The target is a TypA/BipA C-terminal domain-containing protein from Actinomycetota.

Target sequence: MIADRAGVVTPFAMINLQERGSFFVQPTSEVYEGMIVGENSRADDMEVNITKEKKLTNMRAASSDTFENLTPPRNLTLEEFLEFAREDECVEVTPESIRIRKVILDANERMRASRSRARA

Starting binder sequence: SYYRMVKYFYDTFRKDLIENGASKKDLKELDDFFRDFLKRYPAEKITWKEAVRFLKEGMKVHLRILNR

Structure prediction before any mutation:
Amino acid sequence: MIADRAGVVTPFAMINLQERGSFFVQPTSEVYEGMIVGENSRADDMEVNITKEKKLTNMRAASSDTFENLTPPRNLTLEEFLEFAREDECVEVTPESIRIRKVILDANERMRASRSRARA
Amino acid sequence: SYYRMVKYFYDTFRKDLIENGASKKDLKELDDFFRDFLKRYPAEKITWKEAVRFLKEGMKVHLRILNR
Repeated sequence: MIADRAGVVTPFAMINLQERGSFFVQPTSEVYEGMIVGENSRADDMEVNITKEKKLTNMRAASSDTFENLTPPRNLTLEEFLEFAREDECVEVTPESIRIRKVILDANERMRASRSRARA
Repeated sequence: SYYRMVKYFYDTFRKDLIENGASKKDLKELDDFFRDFLKRYPAEKITWKEAVRFLKEGMKVHLRILNR
């Protein structure tokens, strides 16, 4: 799962996306376009809006119990991220965090690069 | 600790209540809920399950206030 924009992770986005895989991030995490925010249960890369906000007044139809099923993030070590990373991905290490991202952050540029290889 | 996550939810609830015209008495109800939660679960010991419980219970408080 690849973040499609910069922002802050929301529980609302996570509850809607958690059926598709497991997360490396949590609410309050800062993300950017091209950052890998979780492992997709399918082999394909998937671009997601993990920063989606919803007005709380619009959540009345959603059960308050919906969030009880929110799963905790997977806390990978540096070694685990290095084993997880593909050839088109890299691991960022800062004093505050370890993150994984696509080498090519822009989704359109990354898509064109993938299509060029497939035509061969 | 997941205290930053709990604080984020509290700030989000409070901002939404203000935007929807909540009274000072209603805001105090939310503020009291947050304070009482932190008495039960000290900030340095908040687990994921407890942070999610805060979101669930805080949503109930939030909706109760909005429905007045």

All structures and changes in binding described here are a model's predictions, not laboratory measurements.

## Step 1

M5->F + L55->D ranks worse than the starting design, which remains the reference, the best design so far. In the reference, binder M5 in helix 1 rests on target P27, and binder L55 in helix 3 lies against target P11 and F67. The model cannot place the edited binder with confidence. A charged aspartate beside those nonpolar rings is a plausible cause, though the bulkier phenylalanine may also fit poorly.

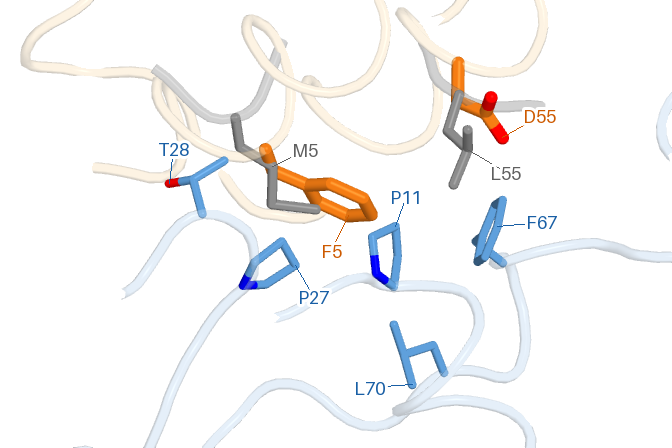
M5->F + L55->D near target P11, P27 and F67, with old side chains in gray, new ones in orange and target residues in blue. Only one of the repeated predictions is pictured each time, with dashes for its possible hydrogen bonds; some don't hold up in repeat predictions, and the text doesn't count them.

## Step 2

F9->H + L55->G is predicted to be neutral, so the reference stays. Binder F9 in helix 1 touches target P11 and P27, whereas histidine touches P11 and F67. Glycine gives up nearly all of leucine's packing, but binder Y8 gains target T10 and P11, and binder R4 gains target T28. These helix 1 contacts may make up for the missing side chain.

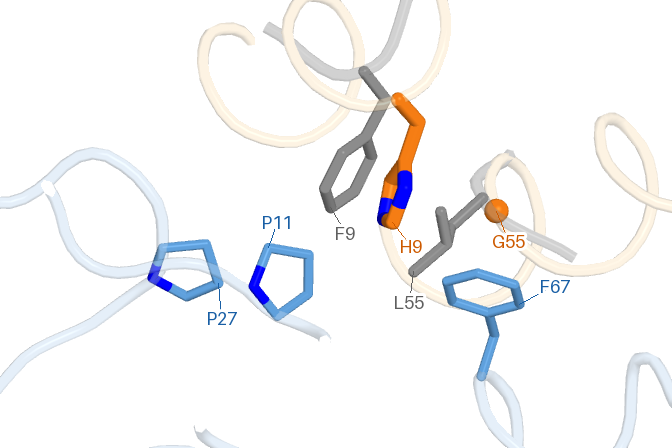
F9->H + L55->G beside target P11, P27 and F67.

## Step 3

F13->M + M59->W ranks about level with the reference and is not kept. Methionine at binder position 13 preserves the contact with target L56. Tryptophan in helix 3 retains target L56 and M59 and adds F67. Elsewhere, contacts come and go: binder F9, for example, trades target P11 and P27 for F12. The site seems to accept a larger hydrophobic residue, with no net gain for this pair.

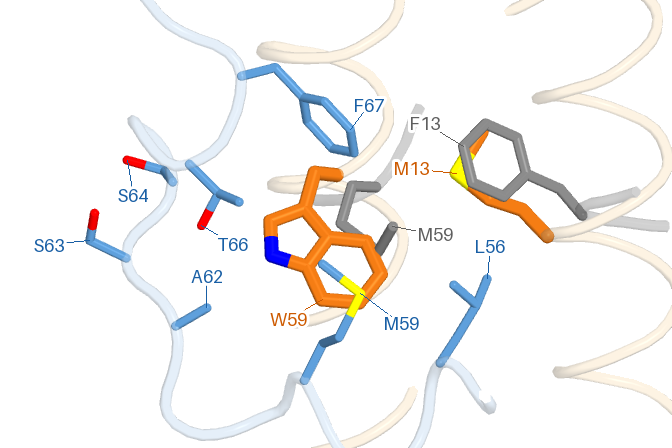
F13->M + M59->W with target L56, M59, S64 and F67.

## Step 4

With V52->Y + K56->S, the binder is predicted to bind more weakly, and both edits are dropped. In helix 3 of the reference, V52 sits against target L70, while K56 lies along target S64 and D65 and forms a salt bridge with target E68. No reliable bound arrangement emerges for the variant. Serine cannot supply that charge pair, and tyrosine may be too large for valine's place.

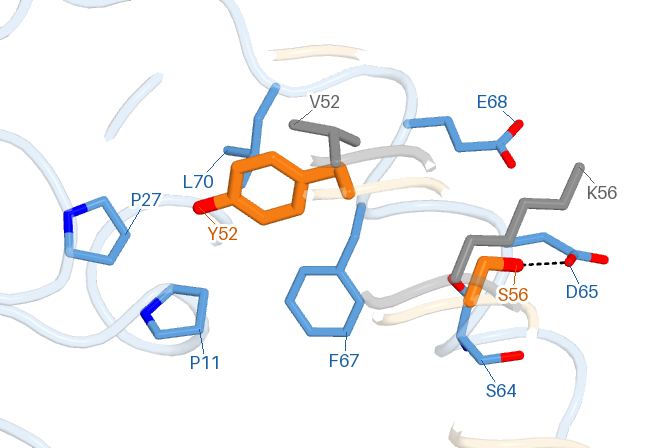
V52->Y + K56->S near target S64, D65, E68 and L70.

## Step 5

W48->F + L63->K is predicted to be harmful and is discarded. Binder W48 in helix 3 spreads across target P27 and the loop from L70 to P73, hydrogen bonding to the L70 backbone. Farther along, binder L63 touches target R60. The variant's placement is uncertain, but phenylalanine is smaller and lacks tryptophan's ring NH, which could explain the loss. So could bringing lysine near a positively charged arginine.

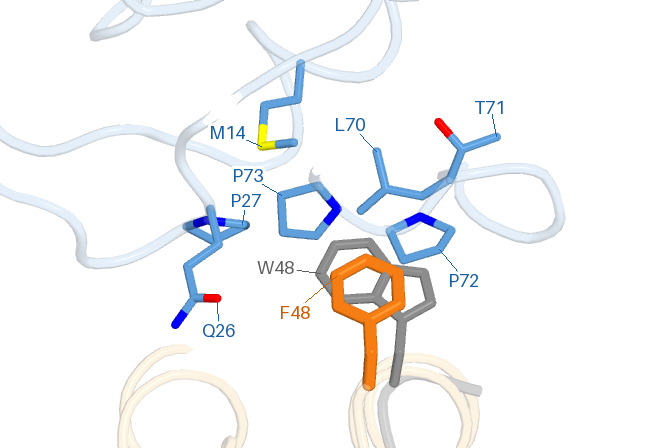
W48->F beside target P27, L70, T71, P72 and P73.

## Step 6

Y8->R + F9->L makes the design less likely to bind, by the model, and the reference stands. These neighboring rings on binder helix 1 cover a small patch, Y8 meeting target T28 and F9 meeting target P11 and P27. The new contacts cannot be read with confidence. Aromatic faces often stack well on proline, so removing both rings may cost useful packing.

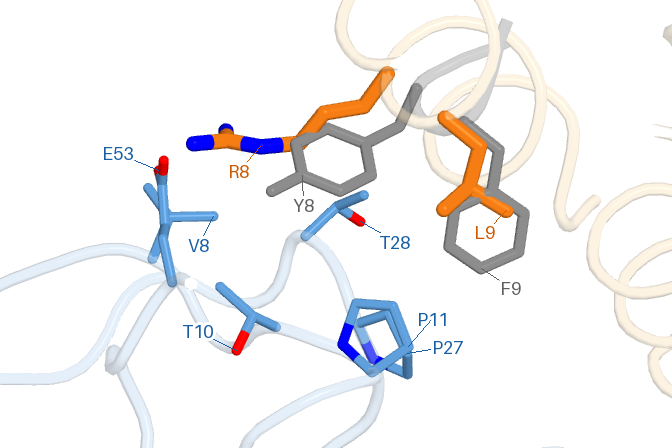
Y8->R + F9->L among target T10, P11, P27 and T28.

## Step 7

The pair F9->K + K60->Y is predicted to be deleterious and is left behind. Binder F9 normally contacts target P11 and P27, and binder K60 in helix 3 contacts target S64. The edited design yields no convincing complex. Since histidine is tolerated at position 9 in step 2, the prolines may prefer a ring to a flexible, charged chain, although K60->Y could also be responsible.

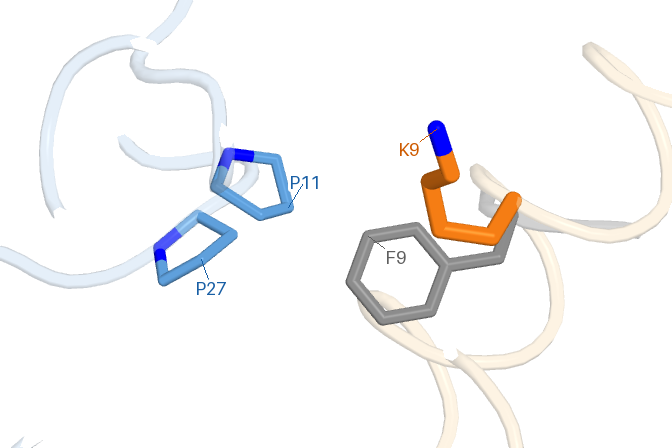
F9->K next to target P11 and P27.

## Step 8

R4->K + G58->A is predicted to be harmless, but does not replace the reference. At binder position 4, arginine and lysine both just graze target T28. Position 58 in helix 3 has no consistent target contact as glycine or alanine. Binder M59 picks up target F67, yet these conservative edits at the margins seem to matter little.

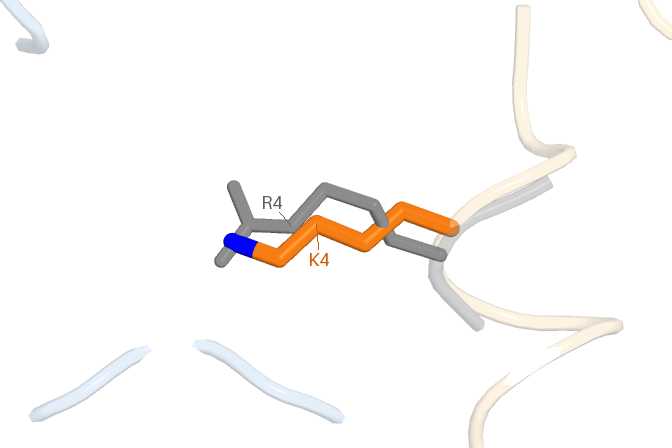
R4->K, with no target residue near enough to be drawn.

## Step 9

L55->Y + K56->Y leaves the ranking about unchanged and is not carried forward. Binder Y55 keeps target F67 and exchanges target P11 for F12, M59 and S64. Binder Y56 loses the salt bridge to target E68 but hydrogen bonds to the backbone of target S64, D65, F67 and E68. This stretch apparently accommodates large rings, whose contacts may offset the lost charge pair.

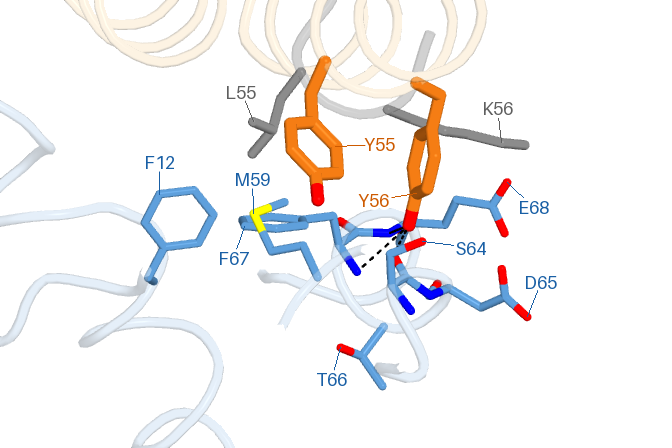
L55->Y + K56->Y against target F12, M59, S64, D65, F67 and E68.

## Step 10

For D16->E + V52->I the prediction is neutral, and the reference is retained. Binder D16 in helix 1 touches target L56, while the longer glutamate extends along target K55 to T57, hydrogen bonding to the backbone of L56 and T57. Isoleucine meets target F67 and E68 where valine meets L70. The richer contacts do not explain why the ranking stays level.

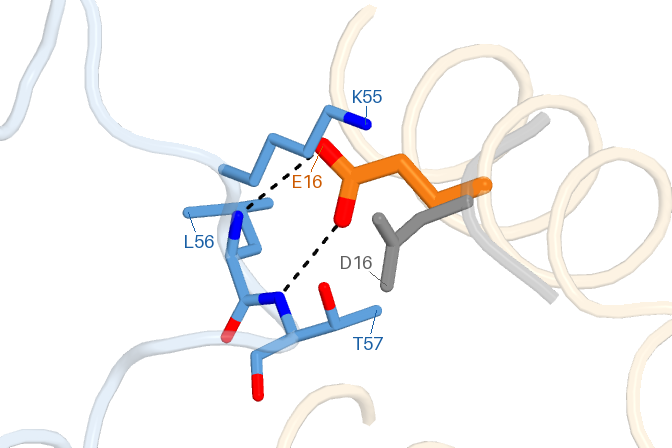
D16->E alongside target K55, L56 and T57.

## Step 11

D16->V + M59->V ranks worse and is rejected. Binder D16 and M59 approach target L56 from different helices, and the methionine also touches the target's own M59. With valines there, the model finds no dependable way to seat the binder. Short, branched valine may fail to span methionine's distance, and it is also less suited to helices.

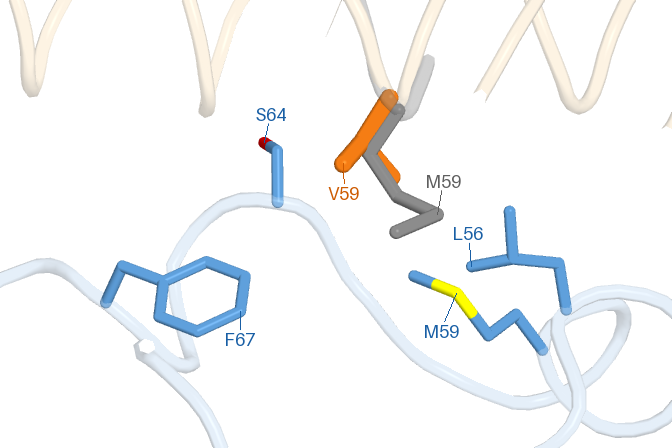
Binder M59->V near target L56, M59, S64 and F67.

## Step 12

A binder with W48->Y + H62->M is predicted to bind about as tightly as the reference, which stays in place. Binder Y48 gives up target P27 and L70 but still covers T71 to P73, and the backbone hydrogen bond moves to T71. Methionine at 62 keeps histidine's contact with target L56, and binder E19 gains a salt bridge to target K55. Set beside step 5, this suggests that position 48 suits a ring able to donate a hydrogen bond, though neither step tests it alone.

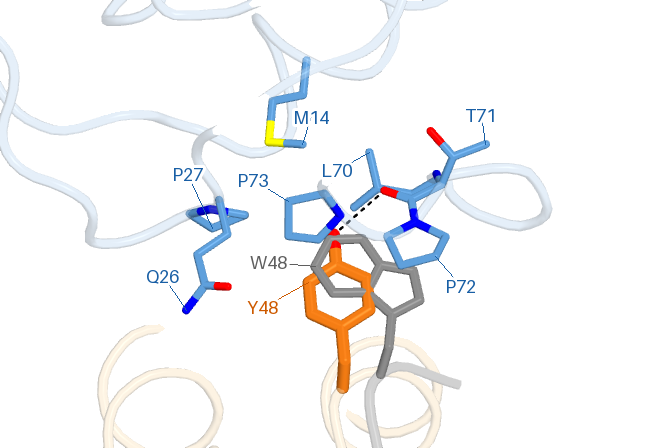
W48->Y with target P27, L70, T71, P72 and P73.

## Step 13

V52->E + K56->Y is predicted to be harmful and is set aside. The edits replace the binder's partners for target L70 and E68, and no trustworthy complex results. Because K56->Y is tolerated in step 9, suspicion falls on the glutamate, which brings negative charge to a nonpolar contact near the acidic target E68.

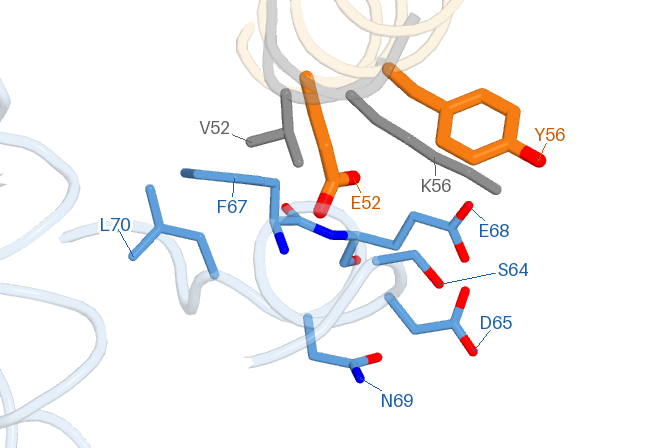
V52->E + K56->Y near target D65, F67, E68 and L70.

## Step 14

L55->G + K56->R ranks better and becomes the reference. Glycine loses leucine's contact with target P11 and only brushes F67. Arginine skims target S64, D65, F67 and E68 without lysine's salt bridge, so the local contacts do not explain the gain.

As in step 2, binder Y8 gains target T10 and P11, and binder R4 gains target T28, perhaps because helix 1 settles differently. That shift brings no improvement in step 2, so the partner edit probably matters.

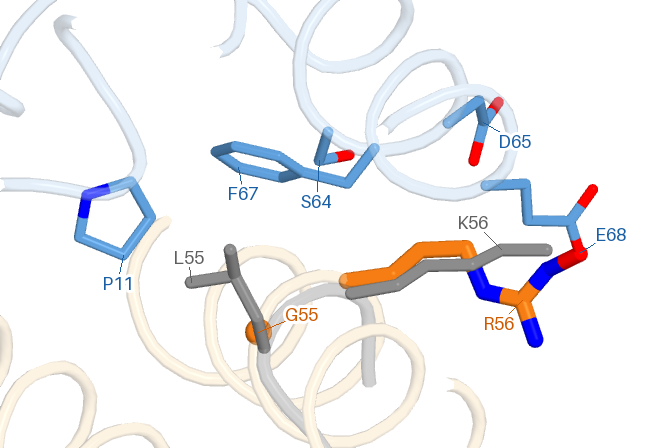
L55->G + K56->R beside target P11, S64, D65, F67 and E68.

## Step 15

Against the new reference, Y8->L + N67->L is predicted to be deleterious, and neither edit is kept. Binder Y8 lies across target T10, P11 and F12, whereas leucine reaches P11 and T28. Binder T12 also loses target L56. Position 67, at the end of helix 3, makes no lasting target contact before or after, so the missing tyrosine ring is the likelier cause.

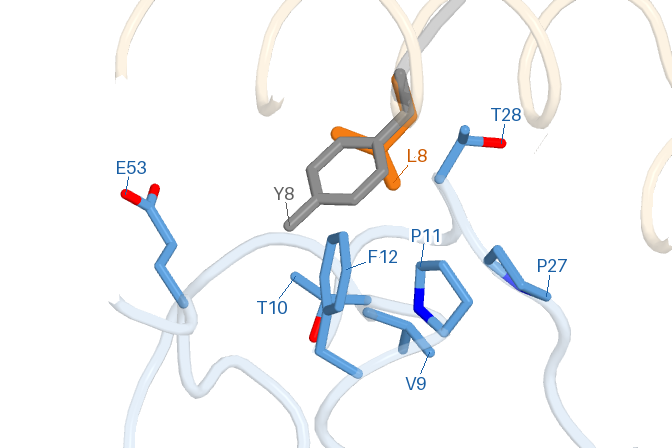
Y8->L among target T10, P11, F12 and T28.

## Step 16

Y2->Q + D16->Q is predicted to be beneficial, and both edits join the reference. In the binder's opening loop, Q2 keeps tyrosine's hydrogen bond to target Q26 without its packing. Binder Q16 still touches target L56 and adds hydrogen bonds to the backbone of target K54 and L56. Binder H62 now bonds to the L56 backbone too. Unlike aspartate, glutamine's amide can donate as well as accept hydrogen bonds, which may suit this backbone, though the two edits are not tested separately.

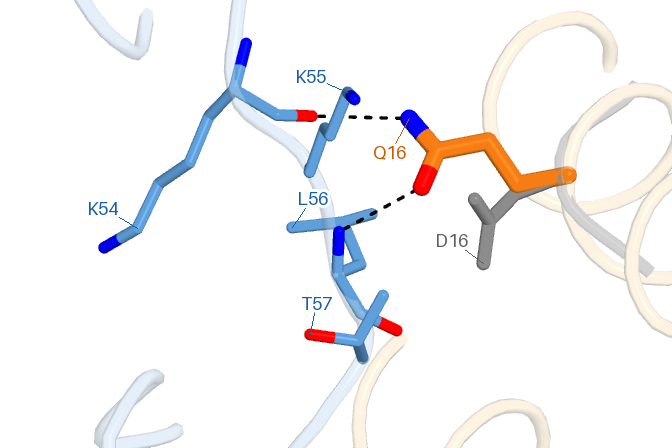
D16->Q alongside target K54, K55, L56 and T57.

## Step 17

Y8->Q + Q16->E ranks far worse, leaving the reference as it is. Binder Q8 hydrogen bonds to the backbone of target V9 and still touches T28, but abandons target T10, P11 and F12. Binder E16 stays on target L56 without glutamine's backbone bonds, and binder Q2 and H62 lose their hydrogen bonds as well. Glutamate does about as well as aspartate in step 10, so the large drop may reflect losing the ring and the amide together more than any clash with glutamate.

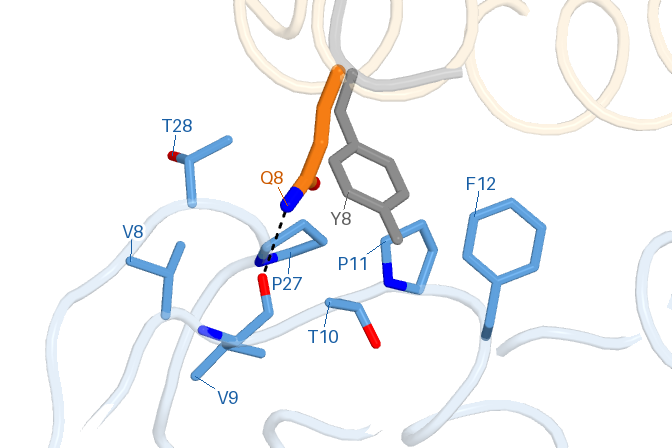
Y8->Q near target V9, T10, P11, F12 and T28.

## Step 18

With H62->F + L66->H, the binder is predicted to bind more tightly, and both edits are kept. Late in helix 3, F62 gives up histidine's backbone hydrogen bond but lies against target T57 as well as L56. Binder H66 preserves leucine's contact with target T57. Nearby, binder M59 gains target M59 and F67, and binder L63 gains target A61. Broader nonpolar packing plausibly outweighs the lost bond, though either edit could drive it.

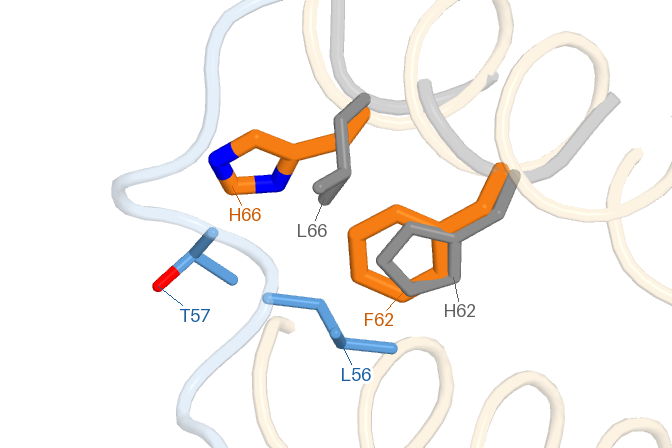
H62->F + L66->H against target L56 and T57.

## The resulting design

The best design is that of step 18, which ranks far better than the start and has a confidently predicted interface. It carries Y2->Q + D16->Q + L55->G + K56->R + H62->F + L66->H.

Final binder sequence: SQYRMVKYFYDTFRKQLIENGASKKDLKELDDFFRDFLKRYPAEKITWKEAVRFGREGMKVFLRIHNR

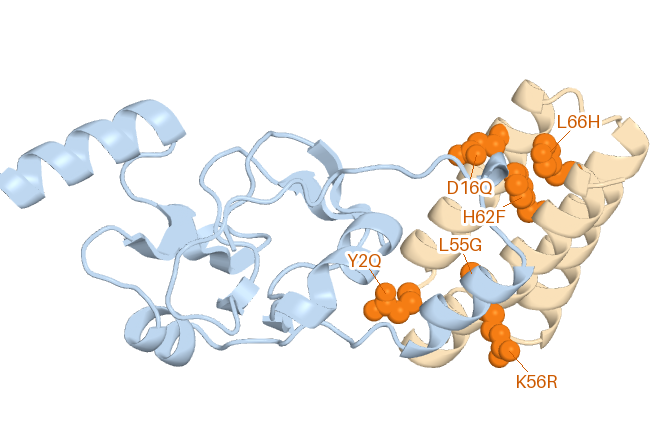
The whole final complex, with the target in pale blue, the binder in pale orange and side chains that differ from the start as orange spheres.

## What this target wants from a binder

The predictions favor two helices that combine nonpolar packing with hydrogen bonds to the target's backbone. Every step pairs two edits, so preferences at single positions are inferences.

On binder helix 1, the model favors tyrosine at 8 and a ring at 9, over target P11 and F12. Binder M5 covers target P27, while R4 and Q2 hydrogen bond to target T28 and Q26, respectively. Around target L56, it favors a hydrophobic residue at binder position 13 and glutamine at 16.

On binder helix 3, it favors tryptophan or tyrosine at 48 against the target's T71 to P73 loop, and valine or isoleucine at 52. Glycine at 55 does well with arginine at 56, which forms a salt bridge with target E68 in the final model. Sizable hydrophobic residues at binder positions 59 and 62 together cover target F12, L56, T57, M59 and F67, with binder L63 and H66 extending the contact to target A61 and T57.

The predictions argue against removing the rings at binder positions 8 and 9, placing acids at 52 or 55, or putting a bulky ring at 52. They also disfavor pairs that shorten 59 to valine, shrink 56 to serine or remove the hydrogen bond donor at 48.